The target is PhnG from Rhizobium album, a protein of the phosphonate C-P lyase system. The site is mostly helical, combining acidic side chains with hydrophobic patches, and the binder is a nanobody.

Target sequence: MTPRSAVPEAEDRRDWMGVLARAPLDLLRASVEGRRPEARRLVGPEVGRIQLRATAPVTGTPFHLGEATVTRCVVEIDGRHGYAVVLGSDAERAELAAVLDALLQDPHRHATLAAELLEPAAAAITERRRRKAGAAQATAAHFFTAARTP

Starting nanobody: QVQLVESGGGLVQAGGSLRLSCAVSGRTFSTYAMGWFRQAPGKEREFVAGISGSGGITYVADSAKGRFTISRDNAKNSVYLQMDSLKPEDTALYYCAAINRSRLLRIRNPSAVDYWGQGTQVTVSS

Modelled complex:
């Protein structure tokens, strides 16, 4: 078995991209502003649509749930590409998330960002889910997102 | 490579306390969020408590809230589980777990764990 590296792996990146997509917007803003990165936009932010699919619980049969609006953005910082796809028409979140994705890939910045951004964001997401579970339980559905493939 | 060694288990009377320790070897202890899971005979492994890489964020399962406290000492590369007001239902093999700090949202999910310890037995007598 290959030992886990101190440098982030692709599995870790997929997880933090999900965190960035759902983090409180004020936290994303503060994290970018405090670092003032020099970023070059390569794509967007641009709004698009993705196909939502689900599997019937009993039969396992795939079916079409509909489409979702997403916003995607690609930036470059110091030769690293940051990528974000977020639900809705949310250009600011997409750009902030893309910038932070690029910064998180930098071994020199990663530990500080994990402590100051990813940990508080995860706590906020967990608390938001707890409040929603207490208020409503009914209709959590698994959605297929464009973040999975180019 | 990371290796985890638990200690501090044993036999204790109901209402008693134990402190579990997990010594973590390997290079970058602060790279990991850490957790404790437990497994009773015939049951699935379940989350008990977790702590972020910085130590600033903790999670405790509902069954242990108010009774168990997780902490970490990054200088000693160690994680602790203070277990107070122990009940016979707490009897289990307790495992230390490490997960990359970037995946803290998945700390409760055993399939997301990167490294497991061998476990230390806690037995609570009535």
């Amino acid at each position: 078995m290959t030992p886990r590296s101190a440098v982030p792996e692709a599995e870790d990146r997929r997880d933090w991209m999900g965190v960035l997509a759902r983090a409180p917007l004020d936290l994303l803003r503060a994290s970018v502003e405090g670092r003032r990165p020099e970023a070059r936009r390569l794509v967007g932010p641009e709004v698009g649509r993705i196909q939502l699919r689900a599997t019937a619980p009993v039969t396992g049969t795939p079916f079409h749930l509909g489409e979702a609006t997403v916003t995607r953005c690609v930036v470059e910082i110091d030769g690293r590409h940051g990528y974000a796809v977020v639900l809705g028409s949310d250009a600011e979140r997409a750009e902030l998330a893309a910038v932070l994705d690029a910064l998180l890939q930098d071994p020199h910045r990663h530990a500080t960002l994990a402590a100051e951004l990813l940990e508080p964001a995860a706590a906020a997401i967990t608390e938001r889910r707890r409040r929603k579970a207490g208020a409503a339980q009914a209709t959590a559905a698994h959605f297929f997102t464009a973040a999975r493939t180019p | 490579q990371v290796q985890l060694v638990e200690s501090g288990g044993g036999l204790v009377q109901a209402g008693g306390s134990l402190r579990l320790s997990c010594a973590v070897s390997g290079r970058t202890f602060s790279t990991y969020a850490m957790g404790w899971f437990r497994q009773a005979p015939g049951k699935e492994r379940e989350f008990v408590a977790g702590i972020s890489g910085s130590g600033g964020i903790t999670y405790v399962a509902d069954s242990a809230k108010g009774r168990f406290t997780i902490s970490r000492d990054n200088a000693k590369n160690s994680v602790y589980l203070q277990m107070d007001s122990l009940k016979p239902e707490d009897t289990a093999l307790y495992y230390c777990a490490a997960i990359n700090r970037s995946r803290l949202l998945r700390i409760r999910n055993p399939s997301a764990v990167d490294y497991w310890g061998q476990g230390t037995q806690v037995t609570v007598s009535s």

Every structure and binding outcome here is computed, not measured. Numbering runs sequentially along each chain rather than following an antibody scheme, and residues are the binder's unless marked as the target's. Each trial edits the parent, the best design so far.

## Trial 1

In CDR3, S102 rests against target W16 and hydrogen-bonds to target H110. What does S102N do?

Prediction: It outperforms the parent in silico and is kept. Both contacts persist, and the longer amide may fit them better.

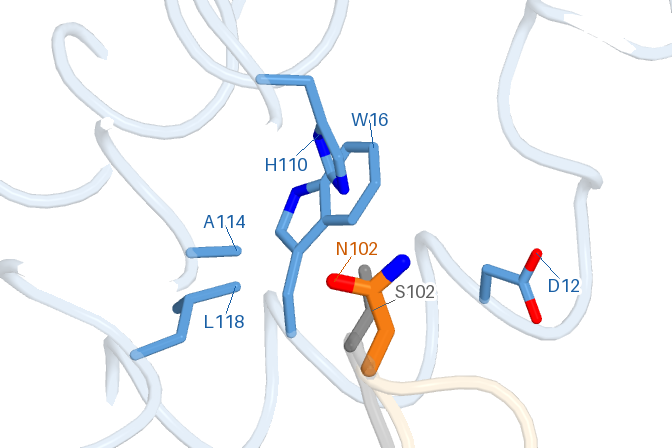
S102N near target W16 and H110, with the old side chain gray, the new one orange and target residues blue. These views use one predicted model apiece and draw its polar contacts as dashes; a bond that most other predictions lack is treated as absent in the text.

## Trial 2

R101 in CDR3 touches target A114 and forms a salt bridge with target E119. How does R101N fare?

Prediction: It comes out far behind in the prediction, with no reliable binding pose. Losing the charge pair may contribute.

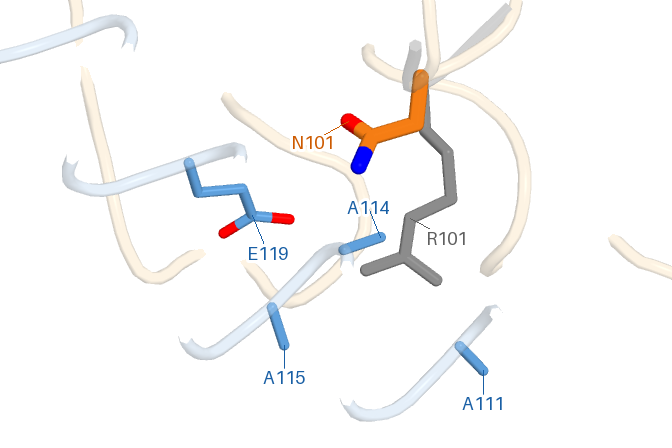
R101N overlaid on the parent's pose, near target A114 and E119.

## Trial 3

S52 in CDR2 hydrogen-bonds to target E119, N102 meets target W16 and H110, and R103 forms salt bridges with target E11, D12 and D15. What follows from S52K+N102K+R103K?

Prediction: The variant is predicted to bind far more weakly, and its placement is uncertain. Lysine suits an acidic surface in charge but may not reproduce the hydrogen-bond geometry.

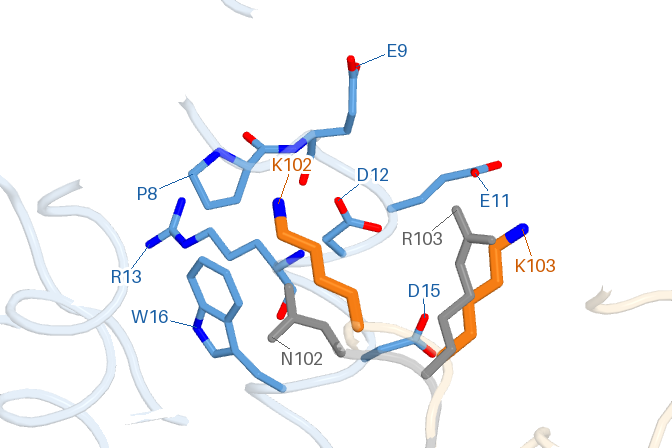
N102K+R103K overlaid on the parent's pose, near target D12, D15 and W16.

## Trial 4

R101 still pairs with target E119, while S111 in CDR3 has no stable target contact. What about R101N+S111G?

Prediction: It ties in silico, so the parent stays. N101 hydrogen-bonds to target E119, while N100 loses its bond to target D12. S111G offsets the cost of R101N, perhaps by letting the loop adjust.

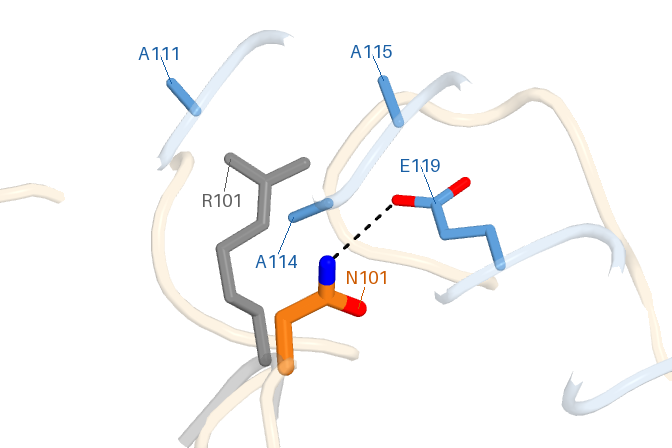
R101N near target A114 and E119.

## Trial 5

R27 in CDR1 has no lasting target contact. In CDR3, L105 nestles against target V19, A122 and I125, and R106 pairs with target D15. How does R27Y+L105V+R106G compare?

Prediction: It underperforms heavily in silico, without a dependable pose. Shorter hydrophobic reach and a lost salt bridge are both plausible causes.

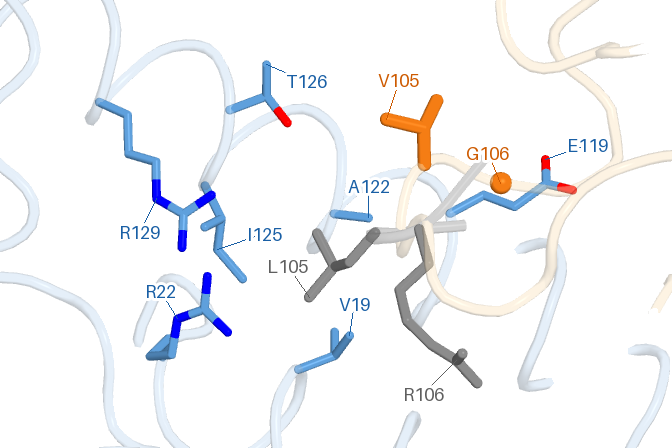
L105V+R106G near target V19, A122 and I125.

## Trial 6

N102 bonds to target H110, and L105 covers the hydrophobic patch around target V19. What does N102M+L105M do?

Prediction: The pair is predicted to be very harmful, leaving the complex unresolved. Methionine lacks asparagine's amide and leucine's branching, and either loss could matter.

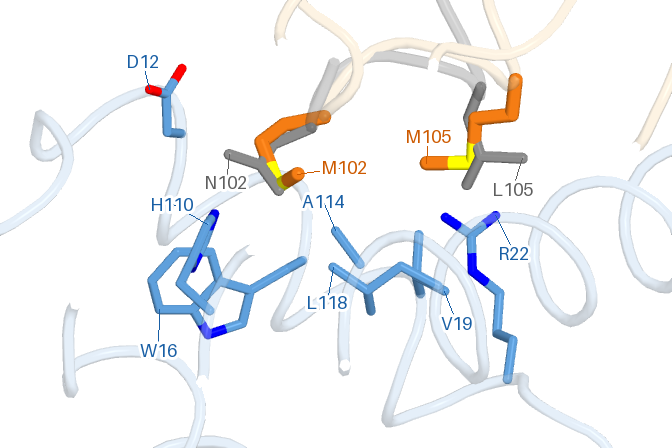
N102M+L105M near target W16, V19 and H110.

## Trial 7

N102 lies against target W16 and H110, and R103 engages target E11, D12 and D15. What happens with N102R+R103K?

Prediction: Binding is predicted to be much weaker, and no clear pose emerges. Arginine may crowd position 102, or lysine may span the acids less well.

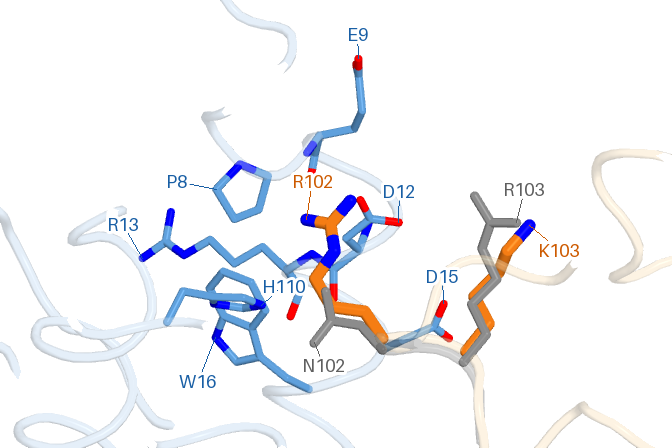
N102R+R103K overlaid on the parent's pose, near target D12, D15 and H110.

## Trial 8

Besides making those salt bridges, R103 leans on target D15. How does R103Y fare?

Prediction: It falls far behind in the prediction and cannot be placed reliably. Neutral tyrosine probably cannot replace a positive charge among clustered acids.

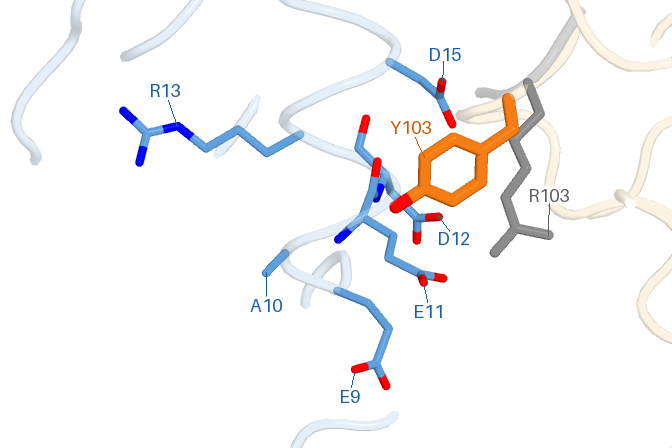
R103Y overlaid on the parent's pose, near target E11, D12 and D15.

## Trial 9

N100 in CDR3 hydrogen-bonds to target D12. What is the effect of N100S?

Prediction: The edit is predicted to be very harmful, with no settled pose. The shorter serine may struggle to reach target D12 in this parent.

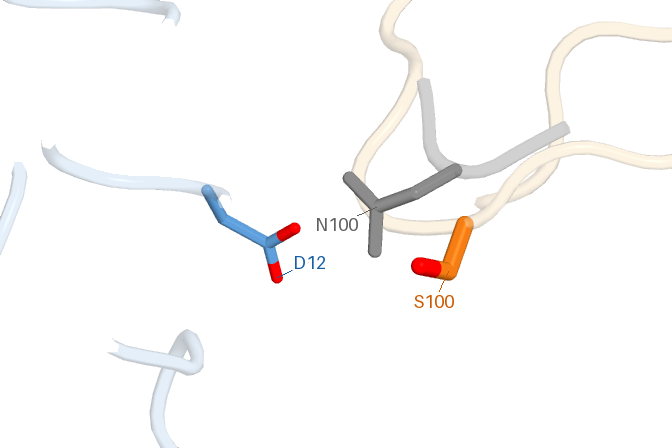
N100S overlaid on the parent's pose, beside target D12.

## Trial 10

G56 in CDR2 only grazes target E119. What does G56K do?

Prediction: The variant is predicted to bind more tightly and becomes the parent. K56 has no consistent target contact, so contacts do not explain the gain, though longer-range attraction to the acidic surface might.

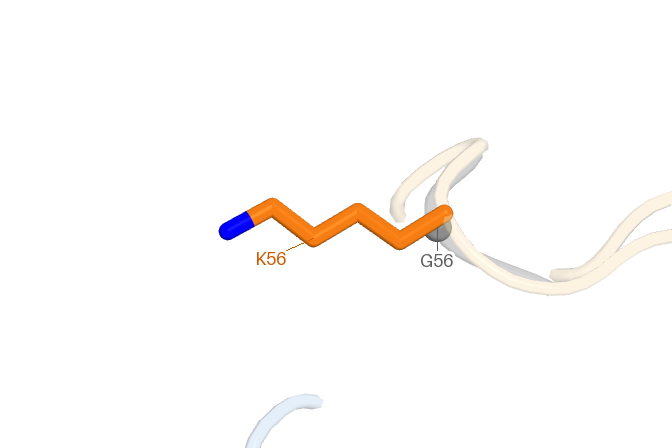
G56K, with no target residue close enough to draw.

## Trial 11

With K56 in place, N100 still bonds to target D12. How does N100S fare here?

Prediction: It again underperforms badly in silico, lacking a trustworthy pose. K56 apparently does not compensate for the shorter side chain.

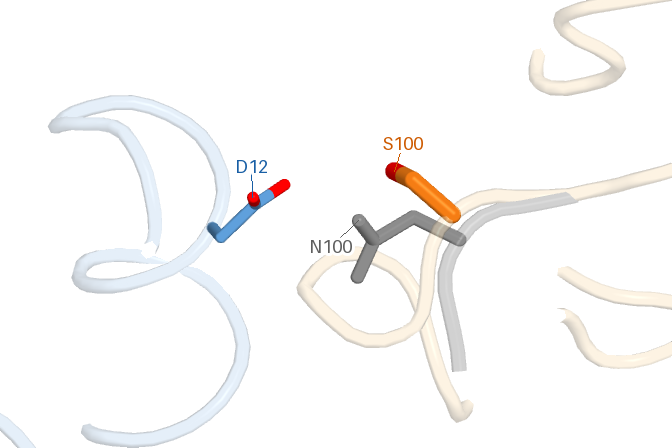
N100S superimposed on the parent's pose, next to target D12.

## Trial 12

Y32 in CDR1 has no stable target contact, while the backbone of G53 in CDR2 hydrogen-bonds to target E119. What about Y32S+G53P?

Prediction: Much weaker binding is predicted, with the placement in doubt. Proline has no backbone NH to donate, making G53P a suspect, although Y32S may also contribute.

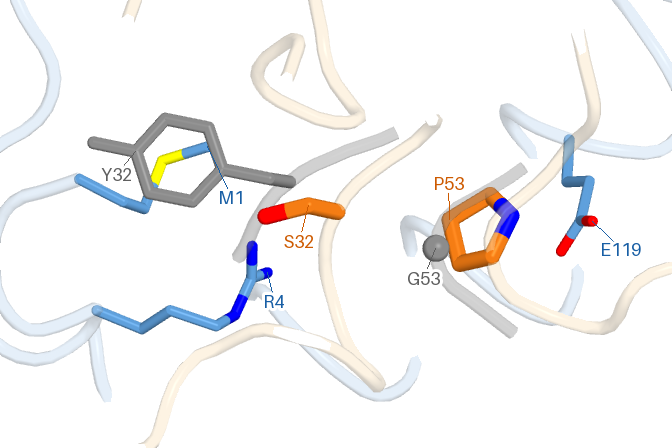
Y32S+G53P with target M1, R4 and E119.

## Trial 13

T31 in CDR1 has no regular target partner, G53 bonds to target E119, and N102 contacts target D12 and H110. How does T31D+G53S+N102L compare?

Prediction: It lands far behind in the prediction, with no convincing pose. Leucine cannot keep the bond to target H110, and serine may strain CDR2, but the effects cannot be separated.

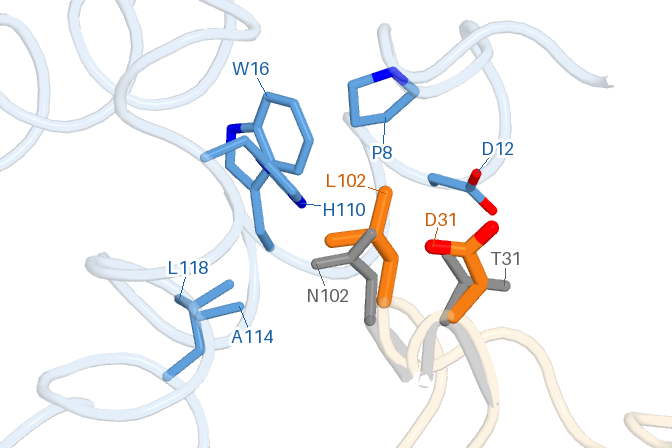
T31D+N102L overlaid on the parent's pose, with target D12, W16 and H110.

## Trial 14

N100 bonds to target D12, and Y115, at the end of CDR3, just brushes target R4. What follows from N100S+Y115G?

Prediction: The pair comes out ahead in the prediction and is carried forward. S100 hydrogen-bonds to target D12, while G115 makes no lasting contact. Only Y115G distinguishes this from trial 11, so glycine may free the loop to bring serine within reach.

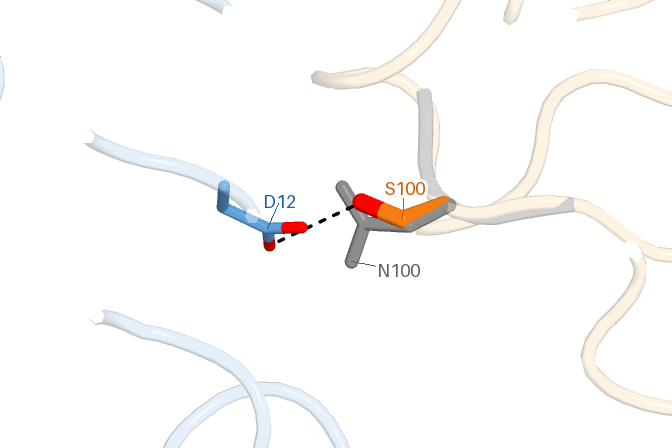
N100S beside target D12.

## Trial 15

S54 in CDR2 bonds to target E119 through backbone and side chain, S100 to target D12, and N102 to target D12 and H110. What does S54A+S100N+N102G do?

Prediction: It underperforms severely in silico, and its pose is uncertain. Removing hydrogen-bonding groups at 54 and 102 is a likely cause, though no edit is isolated.

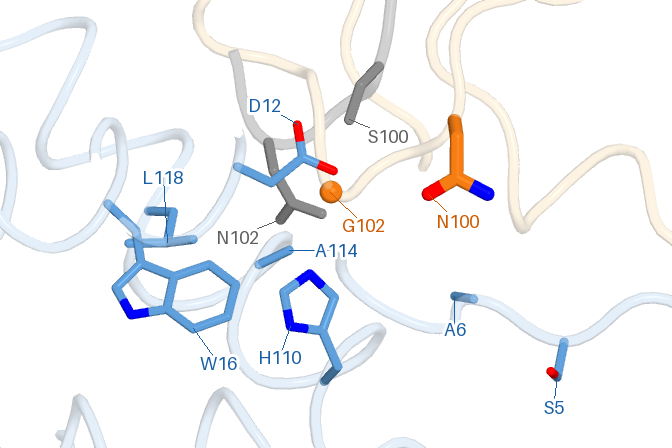
S100N+N102G near target D12, W16 and H110.

## Trial 16

R101 touches target A114 and pairs with target E119, while S111 and V113 in CDR3 lack stable target contacts. How does R101N+S111G+V113Y fare?

Prediction: Tighter binding is predicted, and all three edits are kept. N101 lies against target E119 and hydrogen-bonds to it, while G111 and Y113 hold no steady contact. Y113 may help shape the loop, but the parent has changed since trial 4, so it cannot take sole credit.

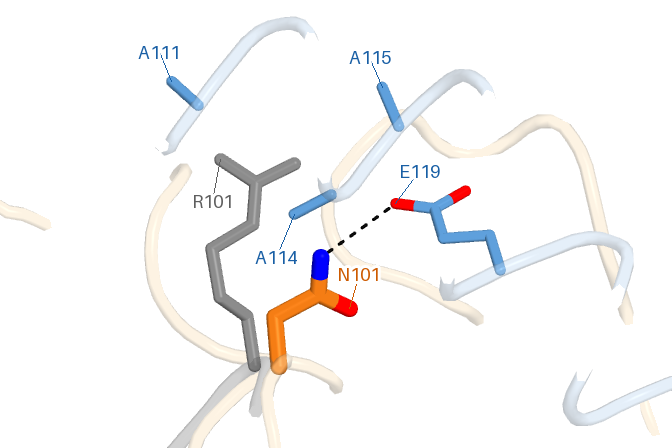
R101N beside target A114, A115 and E119.

## Trial 17

K56 now skims target E119, S100 bonds to target D12, and L104 in CDR3 sits against target E119 and A122. What happens with K56R+S100D+L104N?

Prediction: The set is predicted to be very harmful, leaving no reliable pose. D100 may repel target D12, and N104 may give up hydrophobic packing.

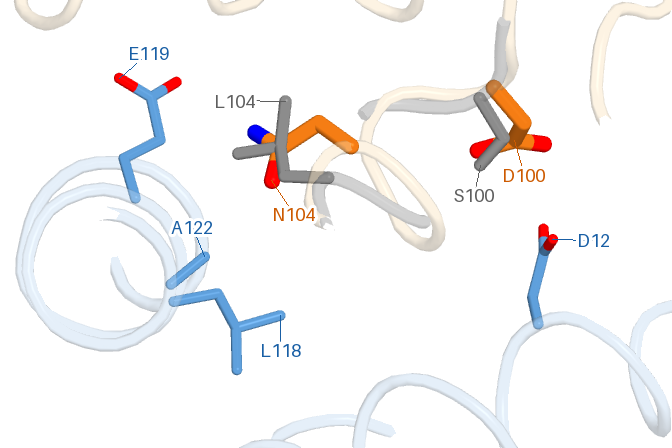
S100D+L104N overlaid on the parent's pose, near target D12, E119 and A122.

## What the predictions favor

The best design comes from trial 16. It carries G56K+N100S+R101N+S102N+S111G+V113Y+Y115G and far outperforms the start in silico, with a confidently modelled interface.

Final nanobody: QVQLVESGGGLVQAGGSLRLSCAVSGRTFSTYAMGWFRQAPGKEREFVAGISGSGKITYVADSAKGRFTISRDNAKNSVYLQMDSLKPEDTALYYCAAISNNRLLRIRNPGAYDGWGQGTQVTVSS

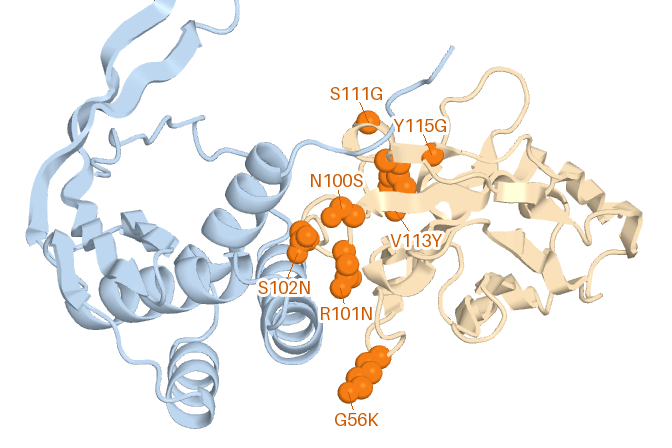
The whole final complex, with the target pale blue, the binder pale orange and side chains that differ from the start as orange spheres.

The predictions favor hydrogen-bond donors around target E119: S52, S54, the G53 backbone and N101. They also favor a neutral donor at 100 for target D12, asparagine at 102 for target W16 and H110, and arginines at 103 and 106 for target D12 and D15. L104 and L105 cover the patch around target V19, A122 and I125, flanked by I57 and Y59 on target A123 and T126, while framework D62 pairs with target R130.

They disfavor trading the charge of R103 for tyrosine. Evidence from combined edits also cautions against replacing G53, N102 or the leucines, or placing an acid at 100. Context matters as well: N100S and R101N are each predicted to be very harmful alone, yet both belong to improved designs when paired with a glycine later in CDR3.